The target is a bacterial protein, subunit D of a putative 1,2-phenylacetyl-CoA epoxidase.

Target sequence: MNQKHDESDQDPAASSKLTREDMLDVLRNVIDPDLQMNIVDLGLVYEVEHLDDGRVAVKMTLTTPHCPYGPALIAEVKAMLMMVRGVAGVQVDLVWDPPWGTDRLTEEGRLALGLDI

Starting nanobody (each chain numbered sequentially): QVQLVESGGGLVQPGGSLRLSCAASGFTFDDYAIAWFRQAPGKEREGVSWLIIITGKTTYVDSVKDRFTISRHNANNTVYLQMNMLKPEDTAIYYCAALDLDPEEEGEFSSLYWGQGTQVTVSS

In silico complex, binder last:
Amino acid sequence: MNQKHDESDQDPAASSKLTREDMLDVLRNVIDPDLQMNIVDLGLVYEVEHLDDGRVAVKMTLTTPHCPYGPALIAEVKAMLMMVRGVAGVQVDLVWDPPWGTDRLTEEGRLALGLDI
Amino acid sequence: QVQLVESGGGLVQPGGSLRLSCAASGFTFDDYAIAWFRQAPGKEREGVSWLIIITGKTTYVDSVKDRFTISRHNANNTVYLQMNMLKPEDTAIYYCAALDLDPEEEGEFSSLYWGQGTQVTVSS
């Protein structure tokens, strides 16, 4: 719903807290170099939460435990989220349970990689 | 102790250029990203660009792509923001910030350390 009006546009603090989808949209800018696909559509982002104090907590994984690009991906996740208004800090936890598999791809990810839906 | 000192701000005509500098000290440079933020009058501070020091990877907000370039000097801990084709809407206080990317323990929150800011004014 579009509600831009002269007199009604004075709620500057109404949405300082990001939604899960807002944060996922930001993280779609982070590309896994092995599969050349964003980490959200690969299903690498398990949890993301914007806390009441402005911090963002991320739980994510990698396609393999031996991925040499892990530290660089974590750095990109942190940098991308810290650029967003209202983010006071970022924590990224690398997790292995549940293990990643192609069953975690989004529908978009399956289509992009040519896998059966 | 992390210290960031900005310089290079000033008054410039539309279409002009300025180069901002951020001199950084008090930390292991490779463990950080260096960012530029800006705050226009009456607005909240917003991110402009970042540089991940160890990989050299950069990013920019869409409004400054192809006009601004973030870079570093190899011989010292200085990060630059080259601003070309400046517009009145680029008028703001520009802040250098440092983000700790590698706390020894995974799961620690990374937060920003801030410089004092430098004023950029683009007069129309």
């Amino acid at each position: 719903m579009n509600q831009k009006h002269d007199e009604s546009d004075q709620d500057p603090a109404a949405s300082s807290k990001l939604t899960r989808e807002d944060m996922l949209d930001v993280l779609r800018n982070v590309i896994d170099p092995d599969l050349q696909m964003n980490i959200v559509d690969l299903g690498l982002v398990y949890e993301v939460e914007h806390l009441d104090d402005g911090r963002v907590a991320v739980k994510m994984t990698l396609t393999t435990p031996h991925c040499p690009y892990g530290p660089a991906l974590i750095a990109e996740v942190k940098a991308m989220l810290m650029m967003v208004r209202g983010v006071a800090g970022v924590q990224v936890d690398l997790v292995w349970d549940p293990p990643w598999g192609t069953d975690r791809l989004t529908e978009e990810g399956r289509l992009a990689l040519g896998l059966d839906i | 102790q992390v210290q960031l000192v900005e310089s290079g701000g000033g008054l410039v005509q539309p279409g002009g250029s300025l180069r901002l500098s951020c001199a950084a000290s008090g930390f292991t440079f490779d463990d950080y990203a260096i960012a530029w933020f800006r705050q226009a009058p009456g607005k909240e501070r917003e991110g402009v660009s970042w540089l991940i020091i160890i990989t050299g990877k950069t990013t920019y907000v869409d409004s400054v792509k192809d006009r601004f370039t973030i870079s570093r000097h190899n011989a010292n801990n200085t990060v630059y923001l080259q601003m070309n084709m400046l517009k009145p809407e680029d008028t703001a206080i520009y802040y250098c910030a440092a983000l700790d990317l590698d706390p020894e323990e995974e799961g620690e929150f990374s937060s920003l350390y801030w410089g004092q800011g430098t004023q950029v004014t683009v007069s129309s």

All structures here are predicted, and the binding outcomes are computed from them rather than measured.

## Variant 1

The nanobody receives glycine in place of Ala35, arginine in place of Thr55, alanine in place of Lys57 and glutamate in place of Ser111. Of these, only Lys57 has a firm contact, a salt bridge to target Glu76. Predicted binding is reduced. The new arginine takes over the bridge, but binder Trp50, Ile52 and Leu101 lose some packing against the target helix, so replacing the charge pair is apparently not enough.

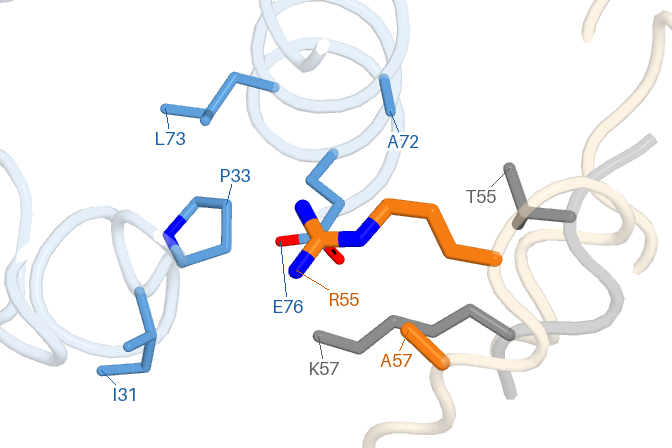
Arginine in place of Thr55 and alanine in place of Lys57 near target Ala72 and Glu76, with old side chains gray, new ones orange and target residues blue. These views use one predicted model apiece and draw its polar contacts as dashes; the text follows the consensus of the predictions, so the two can differ.

## Variant 2

This variant has histidine in place of Lys57, glutamate in place of Leu101 and aspartate in place of Ser111. In CDR3, Leu101 rests on target Ala75 and Lys78. The combination is expected to hurt. Histidine keeps a hydrogen bond to target Glu76 without the salt bridge, and neither new acid makes steady contact. Lost nonpolar packing at 101 may contribute.

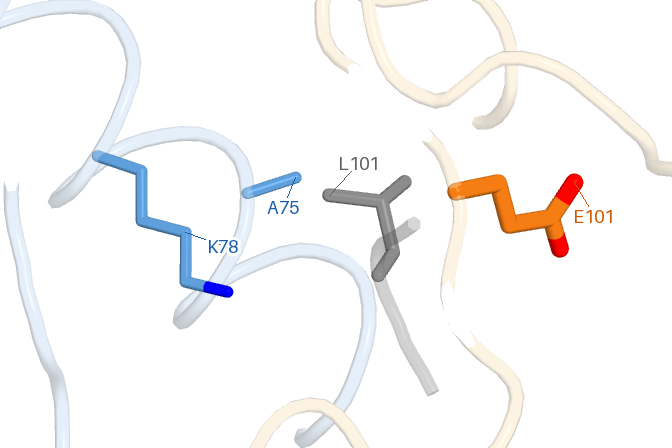
Glutamate in place of Leu101, with target Ala75 and Lys78.

## Variant 3

The mutations are lysine in place of Thr55, leucine in place of Asp100, phenylalanine in place of Leu101 and proline in place of Glu108. Apart from Leu101, the old residues only graze the target. The set is predicted to be severely damaging. No reliable pose emerges, leaving no contacts to explain why.

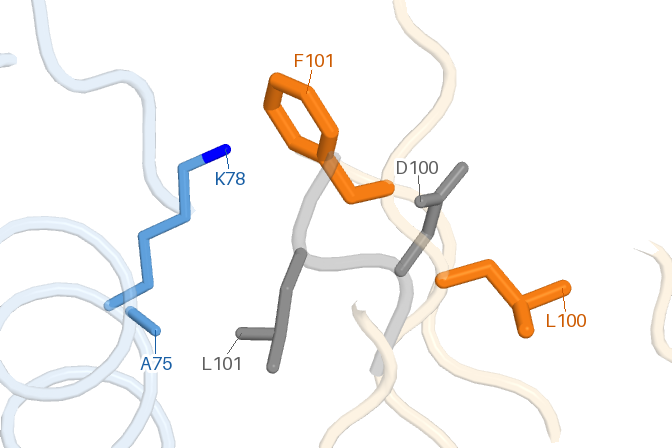
Phenylalanine in place of Leu101 and leucine in place of Asp100, overlaid on the earlier pose by target Ala75 and Lys78.

## Variant 4

The sole mutation is tryptophan in place of Leu99, which lies against target Lys78, Ala79 and Met82. It is predicted to be harmful. Tryptophan keeps the Ala79 and Met82 contacts, but both it and binder Leu101 stop packing on Lys78, suggesting that the ring is too bulky here.

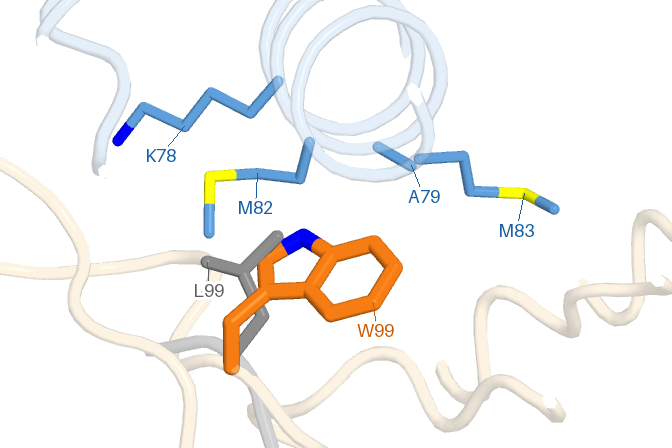
Tryptophan in place of Leu99, with target Lys78, Ala79 and Met82.

## Variant 5

Here the nanobody has phenylalanine in place of Trp50, asparagine in place of Ile52 and tryptophan in place of Phe109. The first two old residues, in CDR2, cover the target helix from Ala75 to Met83, while Phe109 lies on the target's strands. Predicted binding falls. The pose shifts, Phe50 misses target Met80 and Met83, and Trp109 settles on Met82 and Gly89. A smaller nonpolar surface in CDR2 may loosen the grip.

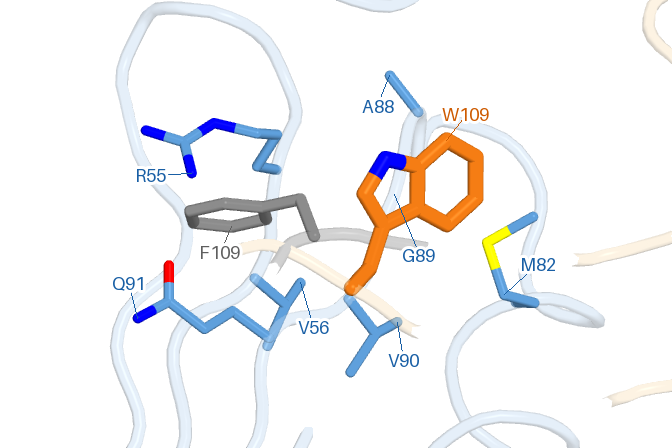
Tryptophan in place of Phe109, with target Arg55, Met82 and Gly89.

## Variant 6

CDR3 takes valine in place of Leu101, valine in place of Ser110 and phenylalanine in place of Leu112. Ser110 hydrogen-bonds to target Lys78 and pairs backbones with Val90, and Leu112 touches target Met82. Predicted binding is improved, and this becomes the working design. Val110 keeps the pairing and adds packing on Val90, plausibly because valine suits strand geometry. Val101 and Phe112 retain their predecessors' packing partners, and binder Pro103 reaches target Pro71. No mutation can be credited alone.

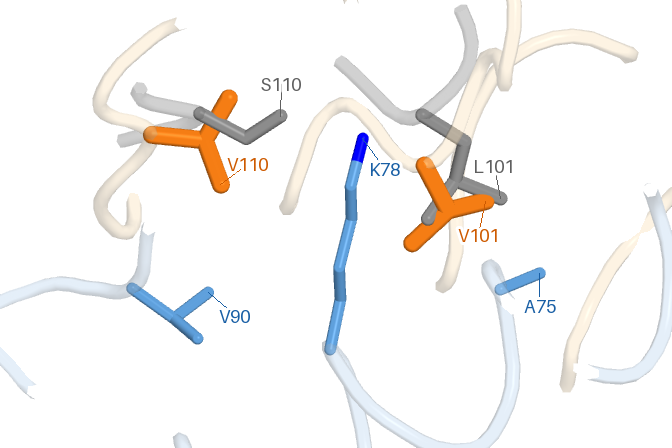
Valine in place of Ser110 and of Leu101, with target Ala75, Lys78 and Val90.

## Variant 7

This variant carries isoleucine in place of Glu106, tryptophan in place of Phe109 and glutamate in place of Ser111. Glu106 hydrogen-bonds to the backbone of target Leu94, Phe109 now rests on target Arg55, and Ser111 makes only glancing contact. The change is expected to hurt. Ile106 trades the hydrogen bond for packing on target Ile74 and Asp93, and Trp109 spreads over Gly89 to Gln91. These contacts do not readily explain the decline.

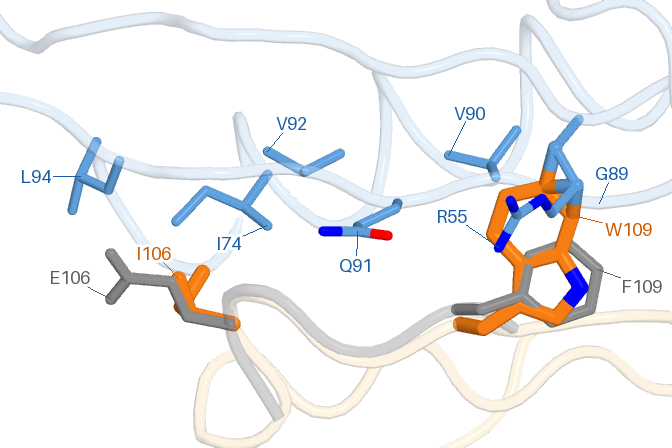
Tryptophan in place of Phe109 and isoleucine in place of Glu106, with target Arg55, Ile74 and Leu94.

## Variant 8

The nanobody gets leucine in place of Val101, aspartate in place of Pro103, leucine in place of Glu106 and glutamate in place of Ser111. Val101 packs on target Ala75 and Lys78, and Pro103 on target Pro71. Predicted binding is sharply reduced. Leu106 finds target Val92 and Leu94, but the Pro71 contact disappears and Leu101 holds only Ala75. Removing the proline may unsettle the loop.

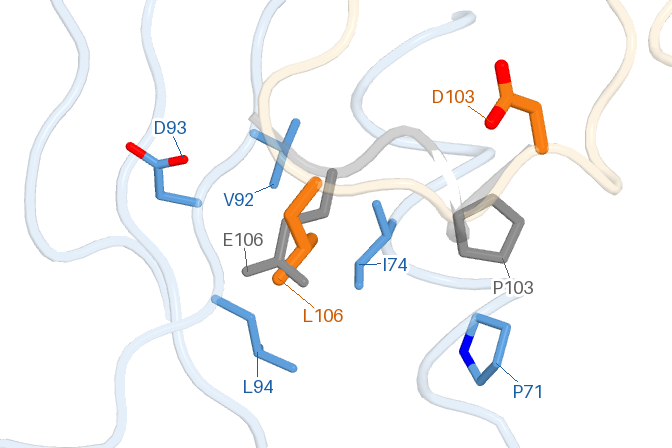
Leucine in place of Glu106 and aspartate in place of Pro103, with target Pro71, Val92 and Leu94.

## Variant 9

The only mutation is valine in place of Asp100, which just brushes target Lys78. It is predicted to be very damaging. Valine makes no steady contact, and binder Val101 and Asp102 lose their hold on Lys78. A polar side chain at 100 may help shape CDR3.

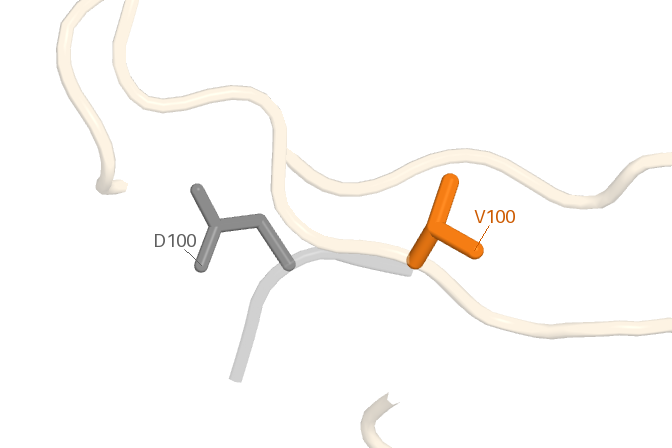
Valine in place of Asp100, with no target residue close enough to show.

## Variant 10

This variant combines serine in place of Glu105, isoleucine in place of Glu106, tryptophan in place of Phe109 and glutamate in place of Ser111. Glu105 has only marginal contact with target Lys78. The combination is predicted to be advantageous, and the working design adopts it. Ile106 packs on target Ile74, and Trp109 covers Leu51, Arg55 to Ala57 and Gly89 to Gln91. Ser105 is the only difference from variant 7, so it makes the difference in this background, perhaps by letting the loop seat the tryptophan more fully.

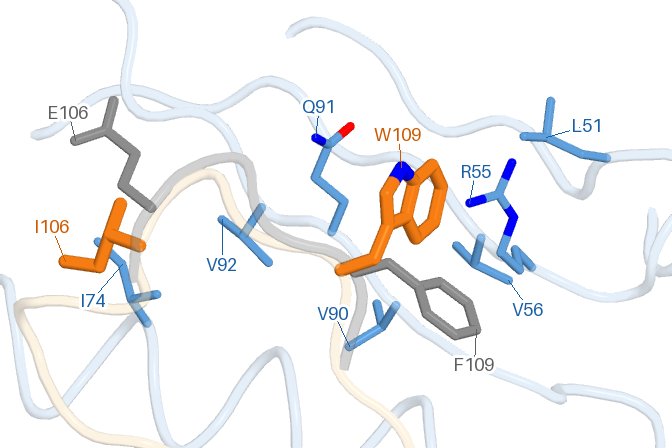
Tryptophan in place of Phe109 and isoleucine in place of Glu106, with target Leu51, Arg55, Ile74 and Gln91.

## Variant 11

The mutations are proline in place of Ala35, valine in place of Thr55, phenylalanine in place of Leu99 and proline in place of Gly107. Leu99 packs on target Lys78 and Met82, and Gly107 makes backbone hydrogen bonds to target Gln91 and Val92. Together they are expected to hurt badly. Pro35 and Val55 gain packing, but Phe99 leaves Lys78 and Pro107 loses steady contact. Proline has no backbone NH, which probably disrupts the strand pairing.

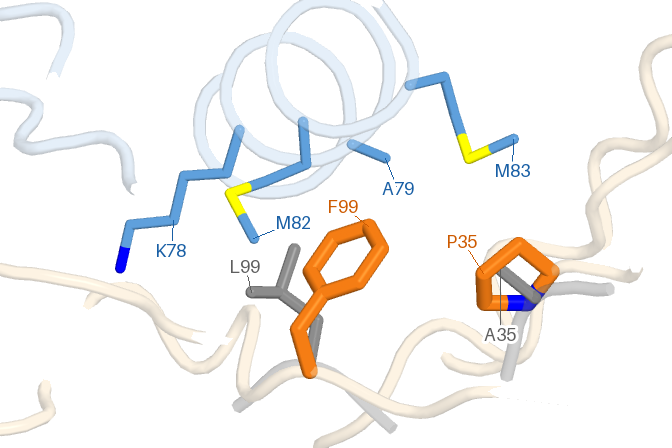
Phenylalanine in place of Leu99 and proline in place of Ala35, with target Lys78, Met82 and Met83.

## Variant 12

CDR3 receives serine in place of Asp102, a residue that barely reaches target Lys78. The mutation is expected to help and joins the working design. Ser102 is just as peripheral, but binder Ser105 gains a hydrogen bond to Lys78, and Trp109 forms one to target Gln91 as Gly107 loses its own. The benefit seems indirect, arising from a small adjustment of the loop.

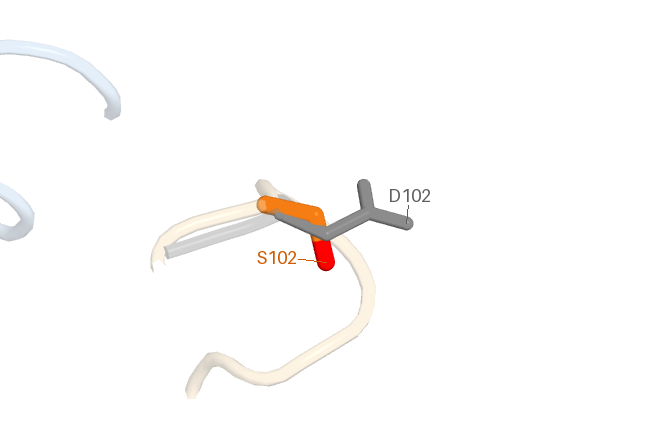
Serine in place of Asp102, with no target residue near enough to draw.

## Variant 13

Starting residues return: glutamate in place of Ile106, phenylalanine in place of Trp109 and serine in place of Val110. The outgoing side chains pack on target Ile74 and the strands around Val90. Predicted binding is reduced. Glu106 regains its bond to target Leu94 but sits near the like-charged Asp93, Phe109 covers only Arg55 and Gly89, and Ser110 swaps Val90 packing for a bond to Lys78. The polar bonds apparently fail to repay the lost packing.

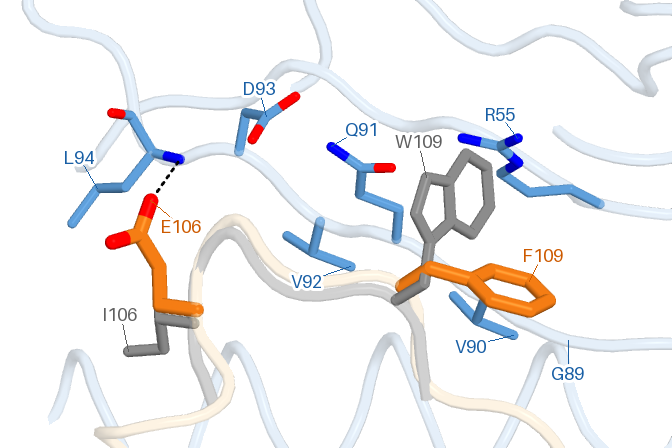
Phenylalanine in place of Trp109 and glutamate in place of Ile106, with target Arg55, Gly89, Asp93 and Leu94.

## Variant 14

This variant has histidine in place of Lys57, glutamine in place of Trp109 and aspartate in place of Phe112. The old residues engage target Glu76, the strands and Met82, respectively. The set is predicted to be very harmful. The Glu76 salt bridge goes, Gln109 only skims target Arg55, and Asp112 scarcely meets Met82. Losing both aromatic surfaces is a likely contributor.

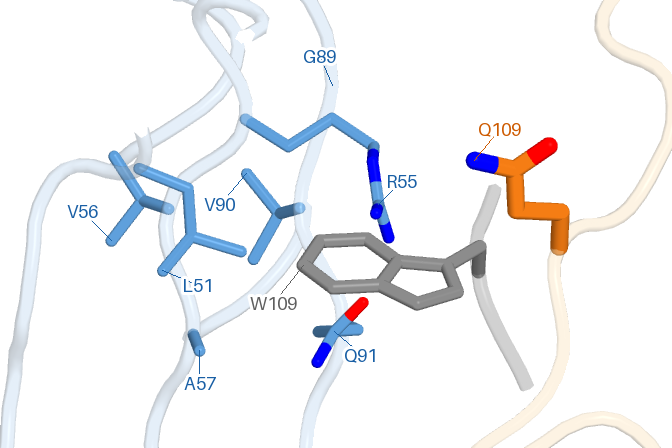
Glutamine in place of Trp109, with target Leu51, Arg55 and Gln91.

## Variant 15

The nanobody takes isoleucine in place of Leu99, asparagine in place of Asp100, leucine in place of Glu111 and lysine in place of Phe112. Leu99 and Phe112 share target Met82, while the two acids are peripheral. Predicted binding is essentially unchanged, and the working design stays. Ile99 and Lys112 both pack on Met82, and the lysine also hydrogen-bonds to the backbone of target Met82 and Val87. Asparagine resembles aspartate in shape and polarity, which may preserve the loop.

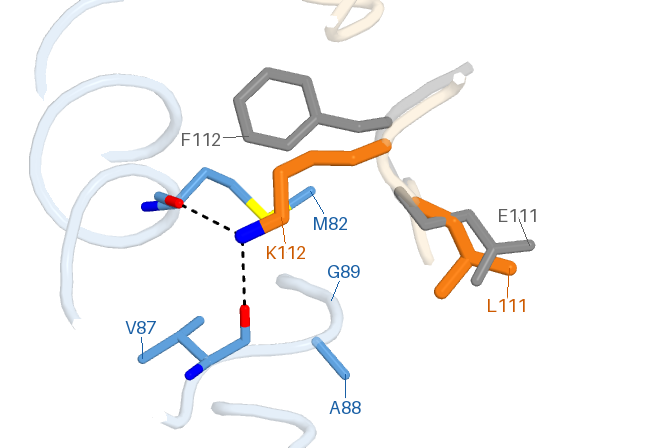
Lysine in place of Phe112 and leucine in place of Glu111, with target Met82, Val87 and Ala88.

## Variant 16

The mutations are glutamate in place of Thr59, alanine in place of Val101 and asparagine in place of Ser102. Only Val101 packs firmly, on target Ala75 and Lys78. Predicted binding drops steeply. Glu59 reaches target Met80, but Ala101 hardly touches the helix and binder Ser105 loses its backbone bond to Lys78. Alanine is probably too short here.

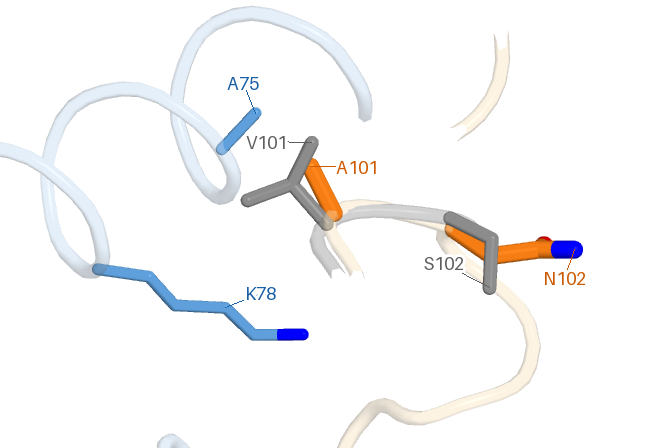
Alanine in place of Val101 and asparagine in place of Ser102, with target Ala75 and Lys78.

## Variant 17

The single mutation is aspartate in place of Leu99, which contacts target Lys78 and Met82. It is predicted to be highly damaging. Aspartate still touches Met82 but forms no salt bridge with Lys78, and binder Trp109 loses target Leu51 and Ala57. This spot likely needs nonpolar packing despite the nearby positive charge.

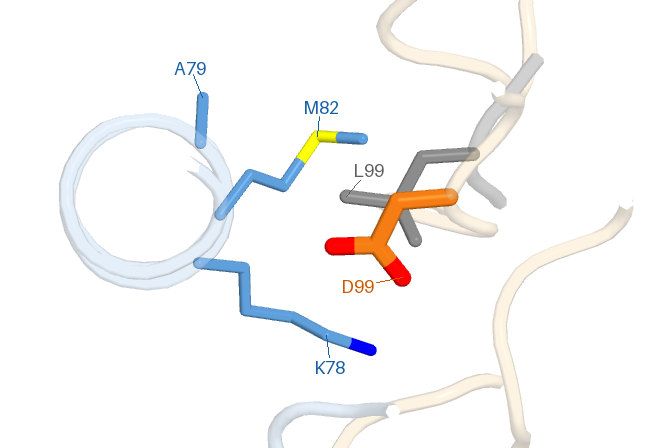
Aspartate in place of Leu99, with target Lys78, Ala79 and Met82.

## Variant 18

This variant has valine in place of Leu99, arginine in place of Ser102 and isoleucine in place of Gly107, whose backbone pairs with target Val92. It is expected to hurt considerably. The pose shifts: Ile107 pairs with target Val90 instead, Val99 has no steady contact, and binder Ile106 leaves target Ile74. A side chain at 107 may push the loop out of register.

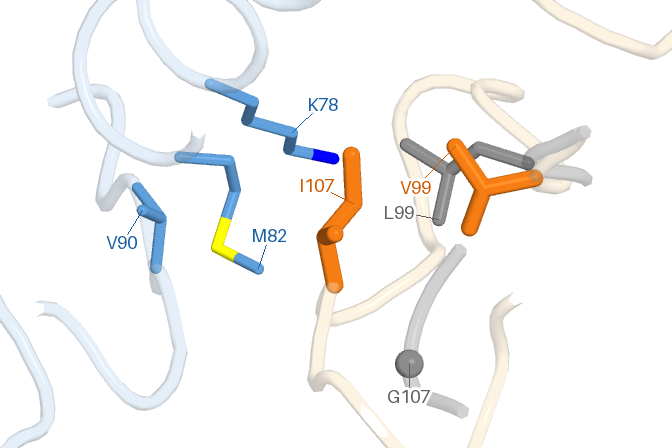
Isoleucine in place of Gly107 and valine in place of Leu99 near target Lys78, Met82 and Val90, with the old binder overlaid on the new pose.

## The final design

Variant 12, which carries the mutations of variants 6 and 10, is best overall. Its interface is confidently modelled, and its predicted binding is far better than the starting nanobody's.

Final sequence: QVQLVESGGGLVQPGGSLRLSCAASGFTFDDYAIAWFRQAPGKEREGVSWLIIITGKTTYVDSVKDRFTISRHNANNTVYLQMNMLKPEDTAIYYCAALDVSPESIGEWVEFYWGQGTQVTVSS

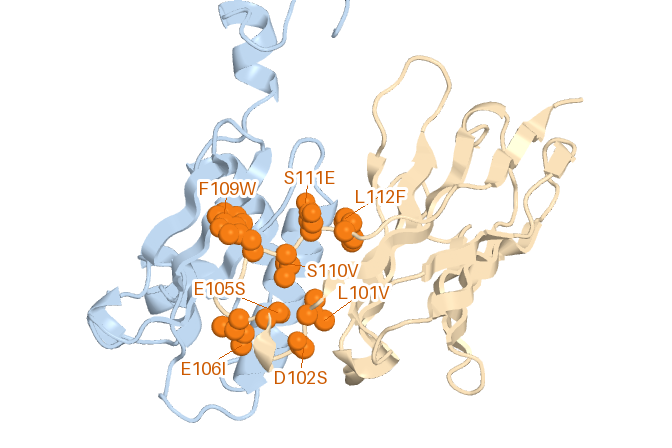
The final complex, with the target pale blue, the binder pale orange and side chains that differ from the start as orange spheres.

## What the target wants

The predictions favor nonpolar cover along the target helix from Pro71 to Met83, supplied by binder Phe37, Trp50, Ile52, Leu99, Val101, Pro103, Ile106 and Phe112. Position 99 does best with a leucine-sized aliphatic side chain, while 112 can also accept lysine in the combination tested. Salt bridges flank this patch, from binder Lys57 to target Glu76 and from binder Glu44 and Glu46 to target Arg85.

On the target's strands, the predictions favor backbone pairing through binder Gly107 and Val110, with a broad tryptophan at 109. That arrangement appears to depend on the loop's shape, which is best served by serines at 102 and 105 and aspartate or asparagine at 100.

The models argue against aromatic or acidic residues at 99, nonpolar ones at 100, alanine or glutamate at 101, and proline or isoleucine at 107, though several of these were tried only alongside other mutations.